Student: A tyrosine lies on an exposed strand of this target, next to a helix bearing an arginine. The protein is a CASTOR ACT domain-containing protein from Archaeoglobus, perhaps just one domain of it.

Its sequence is: MKAKLHPEKFAVVKTDEIPKDFFAIVKLSEITAVVPEGALTNLKVKEAEYGFRLITFDVDLSFDTVGFISKISRALAEANIPILVYSSYHTDHILIKEDFVEGAIETLRNIGFLIEEG

The starting design, a 94-residue minibinder, is: GEEERRKRRLRRVIEEAFEEMRDFPELDGLRREALELVESGRLEEVLPEIQEYAERYRAAARRSGRARIILADLAAFASAAARVLGVEFIFFVQ

A model of the two together, with the target as the first chain:
């Protein structure tokens, strides 16, 4: 099982405008966006949390059961590593605060992931 | 048709999620409510319902391993449900 740790840092922001540069955007009552930290210079935000790293899981639709993300989510929760889960159409991603990344990588490796660092 | 196929898949997701969450009887209301939404054809309301339950545990997750596991399992439930419904979704697990 493969996963990619993205080299960039990301912020999770709440905003009223669509960022020009984003990794993910989800609109409920307001916009929540996952944005590279370098892209925040010209974005007006209501709230922001900084210092996230992003892991994307290399899965296909045959792994779209509850058991796949539950295995990941439970392992990280048991290790006391808080995460944010982003479910895109084709795969799942997690965001992890920088201070927890080393522990998260170790946890994921222990449950069978090969982590590619970029 | 397509809606009946989606109902069957979402019902299966609910059953799988609650097998994972079998140790958390405090979530039985969510199981019942989610199944009722599916049976009545209100499929798009399943994700908001999961999110509402998750909010009940977010503060507790800072202090409780049980609440953290509940949030992890709700995240998995929401992810699988979002995929059946063809929507993107962000879920906080703390």
């Amino acid at each position: 099982m493969k996963a990619k740790l993205h080299p960039e840092k990301f912020a999770v922001v709440k905003t009223d405008e669509i960022p020009k540069d984003f990794f993910a955007i989800v609109k409920l009552s307001e916009i929540t966006a996952v944005v590279p930290e370098g892209a925040l210079t010209n974005l007006k935000v209501k709230e922001a949390e900084y210092g996230f790293r992003l892991i994307t899981f290399d899965v296909d639709l045959s792994f779209d059961t509850v058991g796949f993300i539950s295995k990941i989510s439970r392992a990280l929760a048991e290790a006391n590593i808080p995460i944010l889960v982003y479910s895109s159409y084709h795969t799942d991603h997690i965001l992890i605060k920088e201070d927890f990344v080393e522990g998260a990588i170790e946890t994921l490796r222990n449950i069978g992931f090969l982590i590619e660092e970029g | 048709g397509e809606e009946e196929r989606r109902k069957r898949r979402l019902r299966r997701v609910i059953e799988e999620a609650f097998e994972e969450m079998r140790d958390f009887p405090e979530l039985d209301g969510l199981r019942r409510e989610a199944l009722e939404l599916v049976e009545s054809g209100r499929l798009e309301e399943v994700l908001p319902e999961i999110q509402e339950y998750a909010e009940r545990y977010r503060a507790a997750a800072r202090r409780s391993g049980r609440a953290r596991i509940i949030l992890a399992d709700l995240a998995a439930f929401a992810s699988a449900a979002a995929r059946v419904l063809g929507v993107e979704f962000i879920f906080f697990v703390q």

How do they fit together?

Tutor: The binder's fourth helix lies along the target's helix, where binder D73 forms a salt bridge with target R74. The binder's final strand pairs with the target's strand around that tyrosine, Y86. All structures and changes in binding here are computed, not measured. Replacements are always in the binder, and each mutant is compared with the parent, the best design so far.

Student: Is E16D/F91Y worth synthesizing if I want tighter binding?

Tutor: No, it is predicted to bind worse. The shorter acid in the first helix still touches target V66, and the tyrosine keeps the strand's backbone hydrogen bonding to target V85. Binder D73 even adds packing against target R74, so the contacts don't explain the decline.

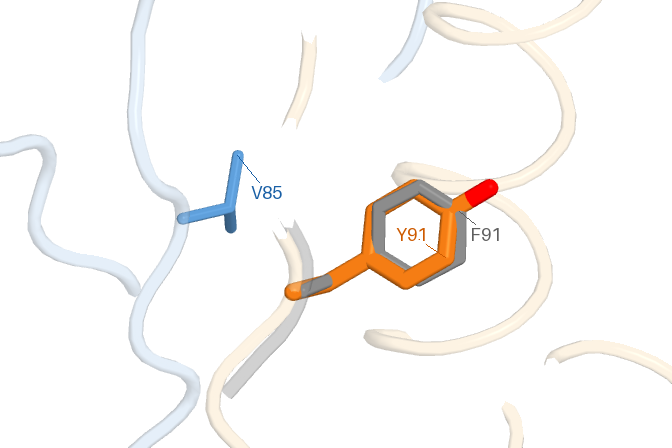
F91Y beside target V85, with the old side chain gray, the new one orange and target residues blue. These views use one predicted model apiece and draw its polar contacts as dashes; only those that persist from model to model count as bonds in the text.

Student: If G65L/A80G were made, would binding suffer?

Tutor: No, predicted binding improves greatly, and this becomes the parent. In the fourth helix, leucine reaches target E78, where glycine had no steady contact. Position 80 goes from resting against target V66 to grazing T65 and V66, and binder Q94 gains a hydrogen bond to target N80. Leucine may add buried surface while glycine lets the helix settle closer, but their contributions can't be separated.

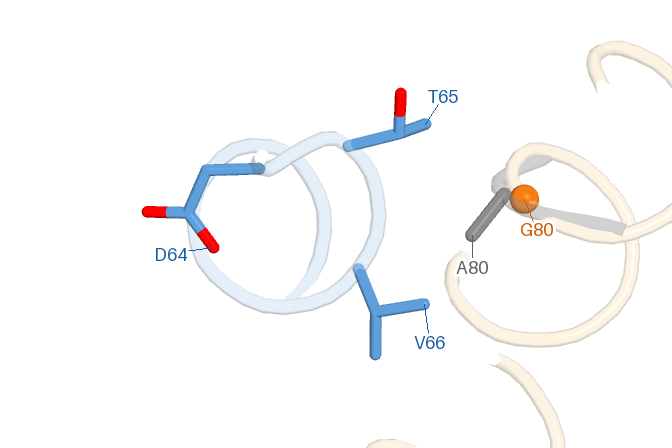
A80G with target D64, T65 and V66.

Student: Would I69L count as affinity-maturing?

Tutor: Yes, it matures predicted affinity and is carried forward. Isoleucine in the fourth helix touches target R74 and E78, whereas leucine touches only R74. Added contact therefore isn't the reason. Leucine generally suits helices better, and may fit the arginine's hydrocarbon stem more comfortably.

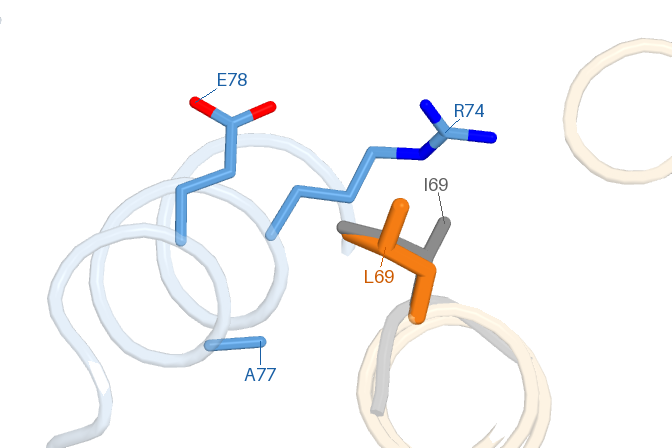
I69L with target R74, A77 and E78.

Student: Is E88D worth making for tighter binding?

Tutor: Probably not, since predicted binding looks unchanged, and the parent stays. In the loop before the strand, glutamate hydrogen-bonds to target Y86 and lies against Y86, S88 and Y89. Aspartate retains only the Y86 interactions, suggesting that the extra reach matters little.

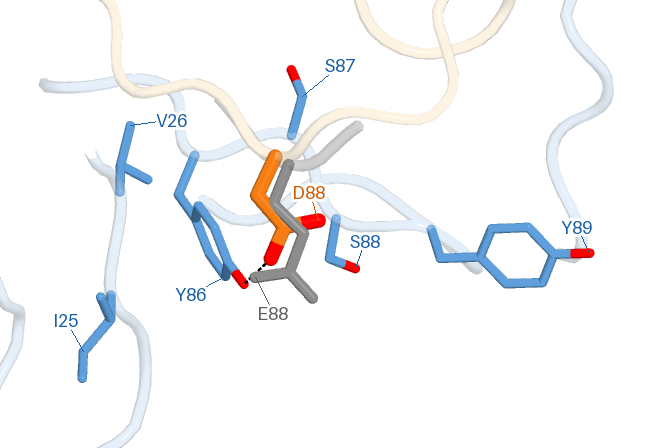
E88D with the target strand and loop around Y86, S88 and Y89.

Student: Would binding suffer with A72Q/E88W?

Tutor: Yes, severely, by prediction. The mutant can't be placed reliably, so its contacts are unknown. In the parent, helical A72 nestles against target S73 and R74, while binder E88 bonds to target Y86. Glutamine could crowd the helices, or tryptophan could be too bulky a substitute for the acid.

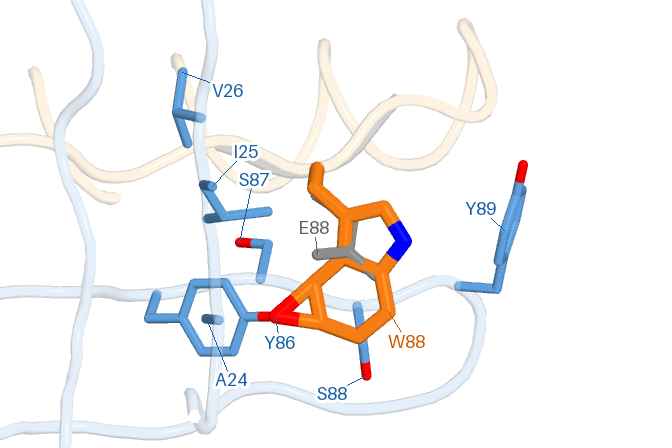
E88W with target residues including V26, Y86 and Y89.

Student: Is A76V/I90V an affinity-maturing change?

Tutor: No, it sharply erodes predicted affinity, and no trustworthy complex emerges. The parent's helical A76 fits against target V66, I69 and S70, and its strand residue I90 covers target V26 and Y86. Valine might overfill the first spot, underfill the second, or both.

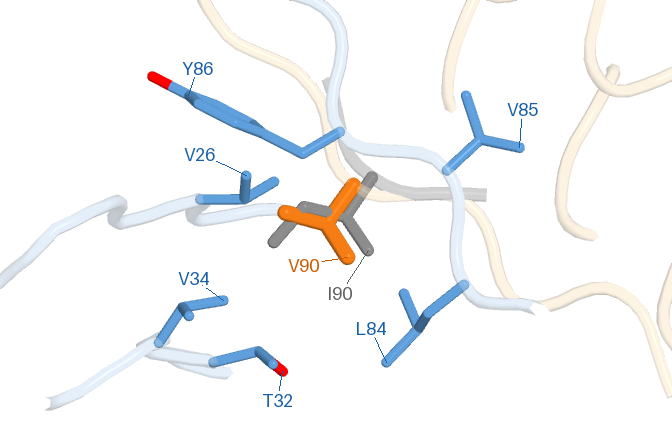
I90V with target residues including V26, L84 and Y86.

Student: Does F89I merit synthesis?

Tutor: Probably not; modelled binding is about the same. This strand residue trades contact with target L28 for contact with S87, while keeping its backbone pairing with S87. Binder R83 also gains a hydrogen bond to the backbone of target Y89. The aromatic ring appears dispensable.

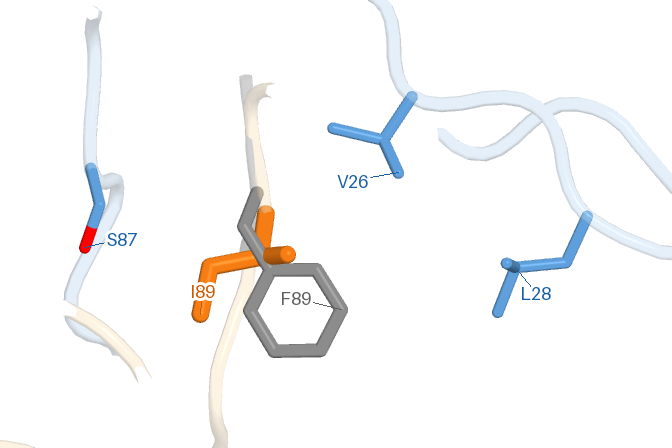
F89I with target V26, L28 and S87.

Student: Would E88K hurt binding?

Tutor: Yes, predicted binding suffers badly. Lysine still touches target Y86, but loses the hydrogen bond and the contacts with S88 and Y89. Elsewhere, binder F89 leaves target L28, and binder R83 bonds to the target's Y89 backbone. Since aspartate is tolerated, the likely need is an acid that accepts a hydrogen bond from the tyrosine.

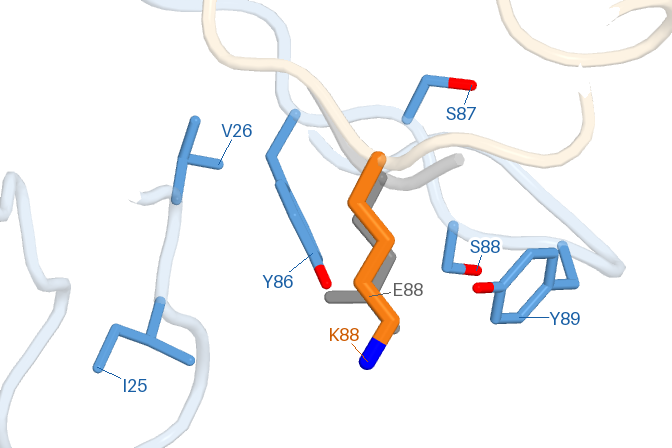
E88K with target residues including Y86, S88 and Y89.

Student: Would F24T/F89M mature affinity?

Tutor: No, computed affinity falls. Binder F24, in a loop, brushes target R74, while threonine makes no steady contact, and binder E20 loses its backbone hydrogen bond to R74. Methionine keeps the strand pairing but shifts from target L28 to S87. This mutant alone can't show which replacement is costly.

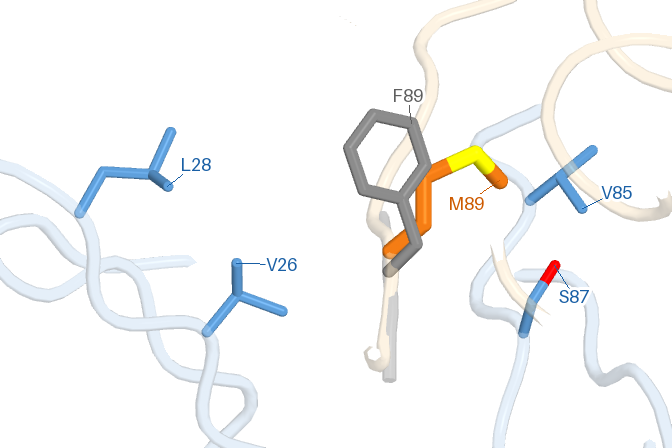
F89M with target V26, L28, V85 and S87.

Student: Is F92V worth synthesizing?

Tutor: Probably not, as predicted binding hardly moves. Both side chains lie against target L84, so a smaller hydrophobic group seems sufficient at this end of the strand.

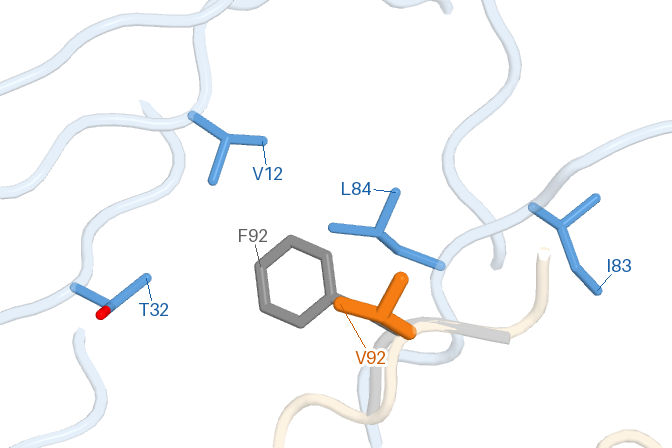
F92V with target V12, T32, I83 and L84.

Student: Would binding suffer from F89M alone?

Tutor: No, it is expected to hold steady, and the parent is kept. Methionine again gives up target L28, touches S87 and preserves the backbone pairing. That points to F24T as the liability in the earlier pair, perhaps because phenylalanine supports the binder's approach to target R74.

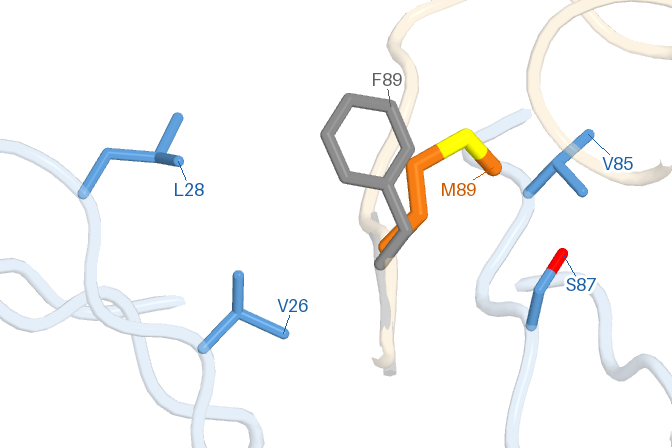
F89M with target V26, L28, V85 and S87.

Student: Would you call A82Q affinity-maturing?

Tutor: No, it erodes predicted affinity a great deal. This alanine in the fourth helix has no steady target contact, whereas glutamine meets target S87 and hydrogen-bonds to the S88 backbone. Meanwhile, binder E16 loses contact with target V66, and binder E20 with target S70. The longer side chain may lever the binder away, gaining local contacts at the first helix's expense.

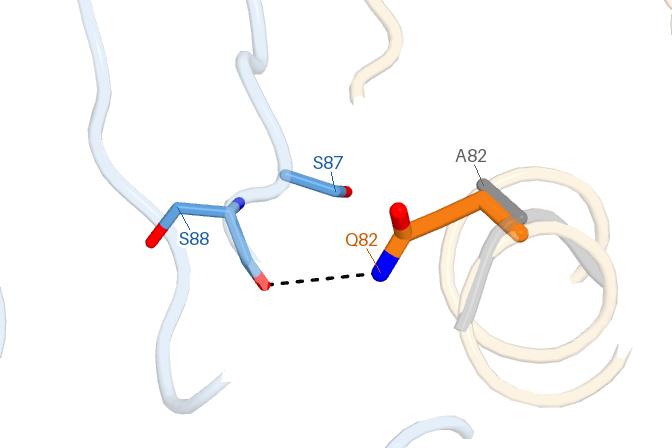
A82Q with target S87 and S88.

Student: Should I make F92P if I want tighter binding?

Tutor: Probably not; the prediction is essentially unchanged. Proline touches target L84 just as phenylalanine does. It lacks a backbone NH and often disrupts strands, but the pairing here runs through binder residues 89, 91 and 93, which may explain the tolerance.

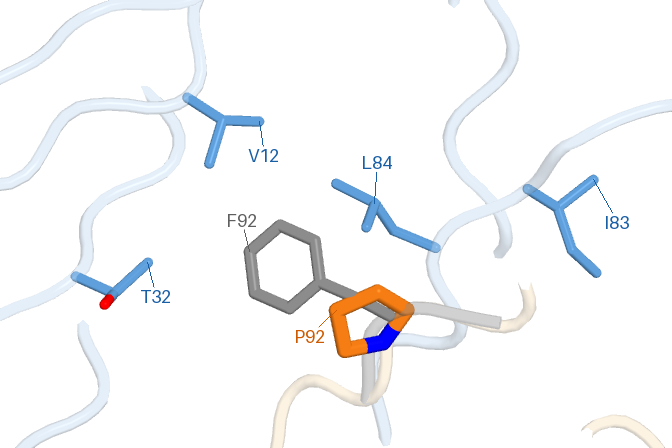
F92P with target V12, T32, I83 and L84.

Student: If R83M/I90T were made, would binding suffer?

Tutor: Yes, modelled binding weakens. Helical R83 touches target L61, hydrogen-bonds to T65 and forms a salt bridge with D92, and methionine keeps only the L61 contact. Threonine retains target V26 and Y86 and adds L84, but brings a hydroxyl to a largely hydrophobic patch. Binder R68 also loses its bond to target N80, and binder F89 leaves target L28. Either replacement could be responsible.

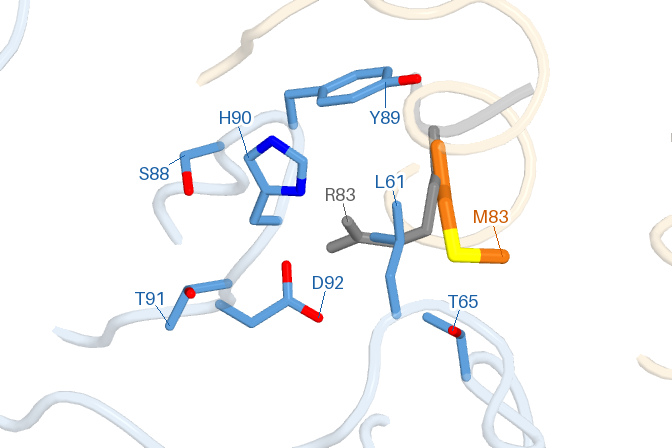
R83M with target residues including L61, T65 and D92.

Student: Does F91L mature affinity?

Tutor: No, predicted affinity declines. Backbone pairing with target V85 survives, so the contacts offer no explanation. Phenylalanine might help hold the strand against the rest of the binder.

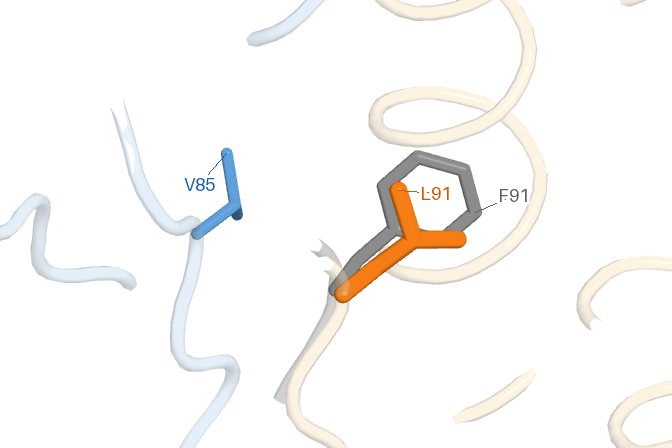
F91L beside target V85.

Student: Is I90R a candidate for synthesis?

Tutor: No, it is predicted to bind far worse. Isoleucine sits snugly against target V26 and Y86, whereas arginine only skims V26, V85 and Y86. Binder R68, E88 and F89 also lose interactions with target N80, S88 and L28, respectively. A long, charged side chain probably can't settle into this hydrophobic patch.

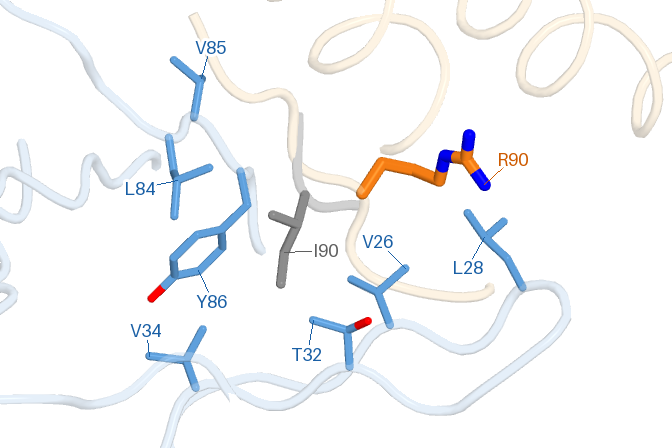
I90R with target residues including V26, V85 and Y86.

Student: Would R83I/F91Y cost any binding?

Tutor: Yes, the predicted loss is large, and the binder's placement becomes uncertain. Isoleucine cannot supply arginine's polar links to target T65 and D92, while tyrosine adds a hydroxyl at the position paired with target V85. Both positions also change in other mutants predicted to be weaker, so neither can take the blame alone.

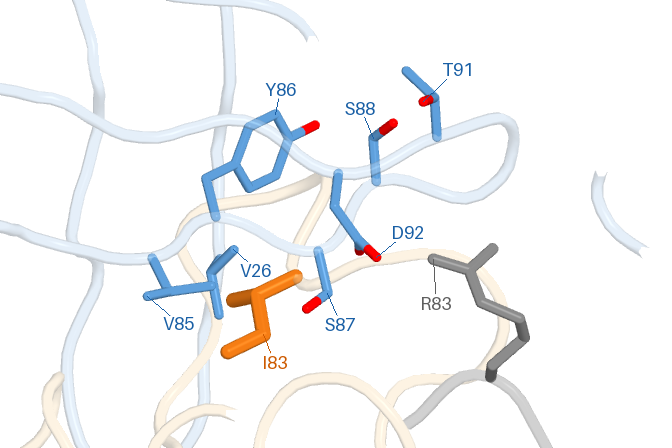
R83I, laid onto the parent's pose, with target residues including S87, T91 and D92.

Student: Is A75F affinity-maturing?

Tutor: No, computed affinity drops steeply. In the fourth helix, alanine lightly touches target I69, S73 and V85. Phenylalanine presses against these and D92, while binder A72 gains a backbone hydrogen bond to target S73 and binder F89 loses target L28. Despite the added contact, the ring is probably too large for the space.

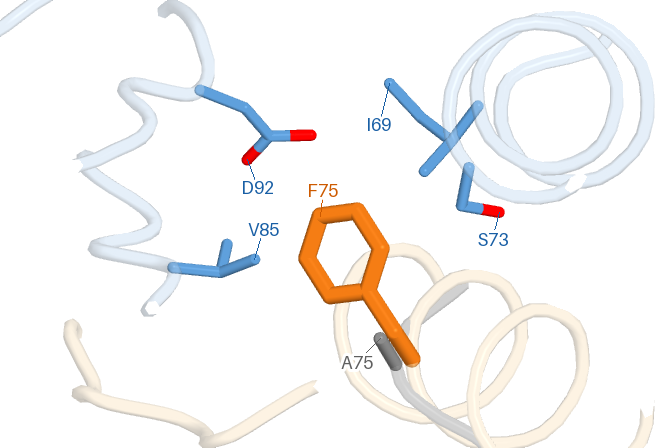
A75F with target I69, S73, V85 and D92.

Student: Is A17G/F24M worth synthesizing?

Tutor: No, its predicted binding is much worse. Position 17 grazes target V66 either way, but methionine loses phenylalanine's light touch on target R74. Binder E16 and E20 also lose their packing against target V66 and S70. Glycine may loosen the first helix, or methionine may support the following loop less well.

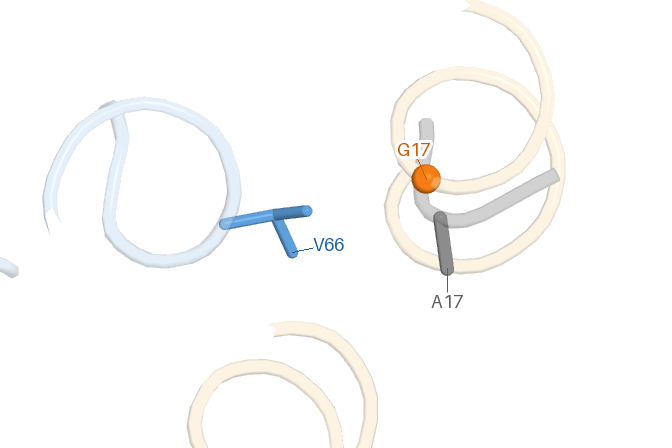
A17G beside target V66.

Student: Which design comes out best overall?

Tutor: The one carrying G65L/I69L/A80G. It has a confidently modelled interface and is predicted to bind far better than the start.

Its sequence is: GEEERRKRRLRRVIEEAFEEMRDFPELDGLRREALELVESGRLEEVLPEIQEYAERYRAAARRSLRARLILADLAAFASGAARVLGVEFIFFVQ

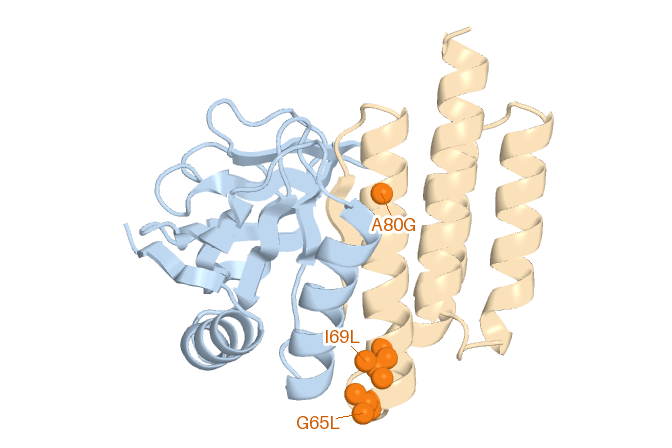
The whole final complex, with the target pale blue, the binder pale orange and side chains that differ from the start as orange spheres.

Student: So what does this target want from a binder?

Tutor: The predictions favor a close-fitting helix beside a paired strand. On the helix, they favor binder L69 against target R74 and, as a pair, binder L65 near target E78 with G80 near target V66. Binder positions 75 and 82 do best as alanine among the residues tried, and 72 and 76 probably need to stay small too, though that evidence comes from double mutants. The best design also retains salt bridges from binder D73 to target R74 and from binder R83 to target D92, neither tested in isolation.

Around the strand, the predictions favor an acid at binder position 88 for target Y86, isoleucine at 90 against target V26 and Y86, and phenylalanine at 91. Binder F24 also seems worth keeping, while 89 and 92 accept other nonpolar side chains without predicted gain. Avoid a positive charge at 88 or 90, and avoid enlarging the helix's alanines merely to add contacts.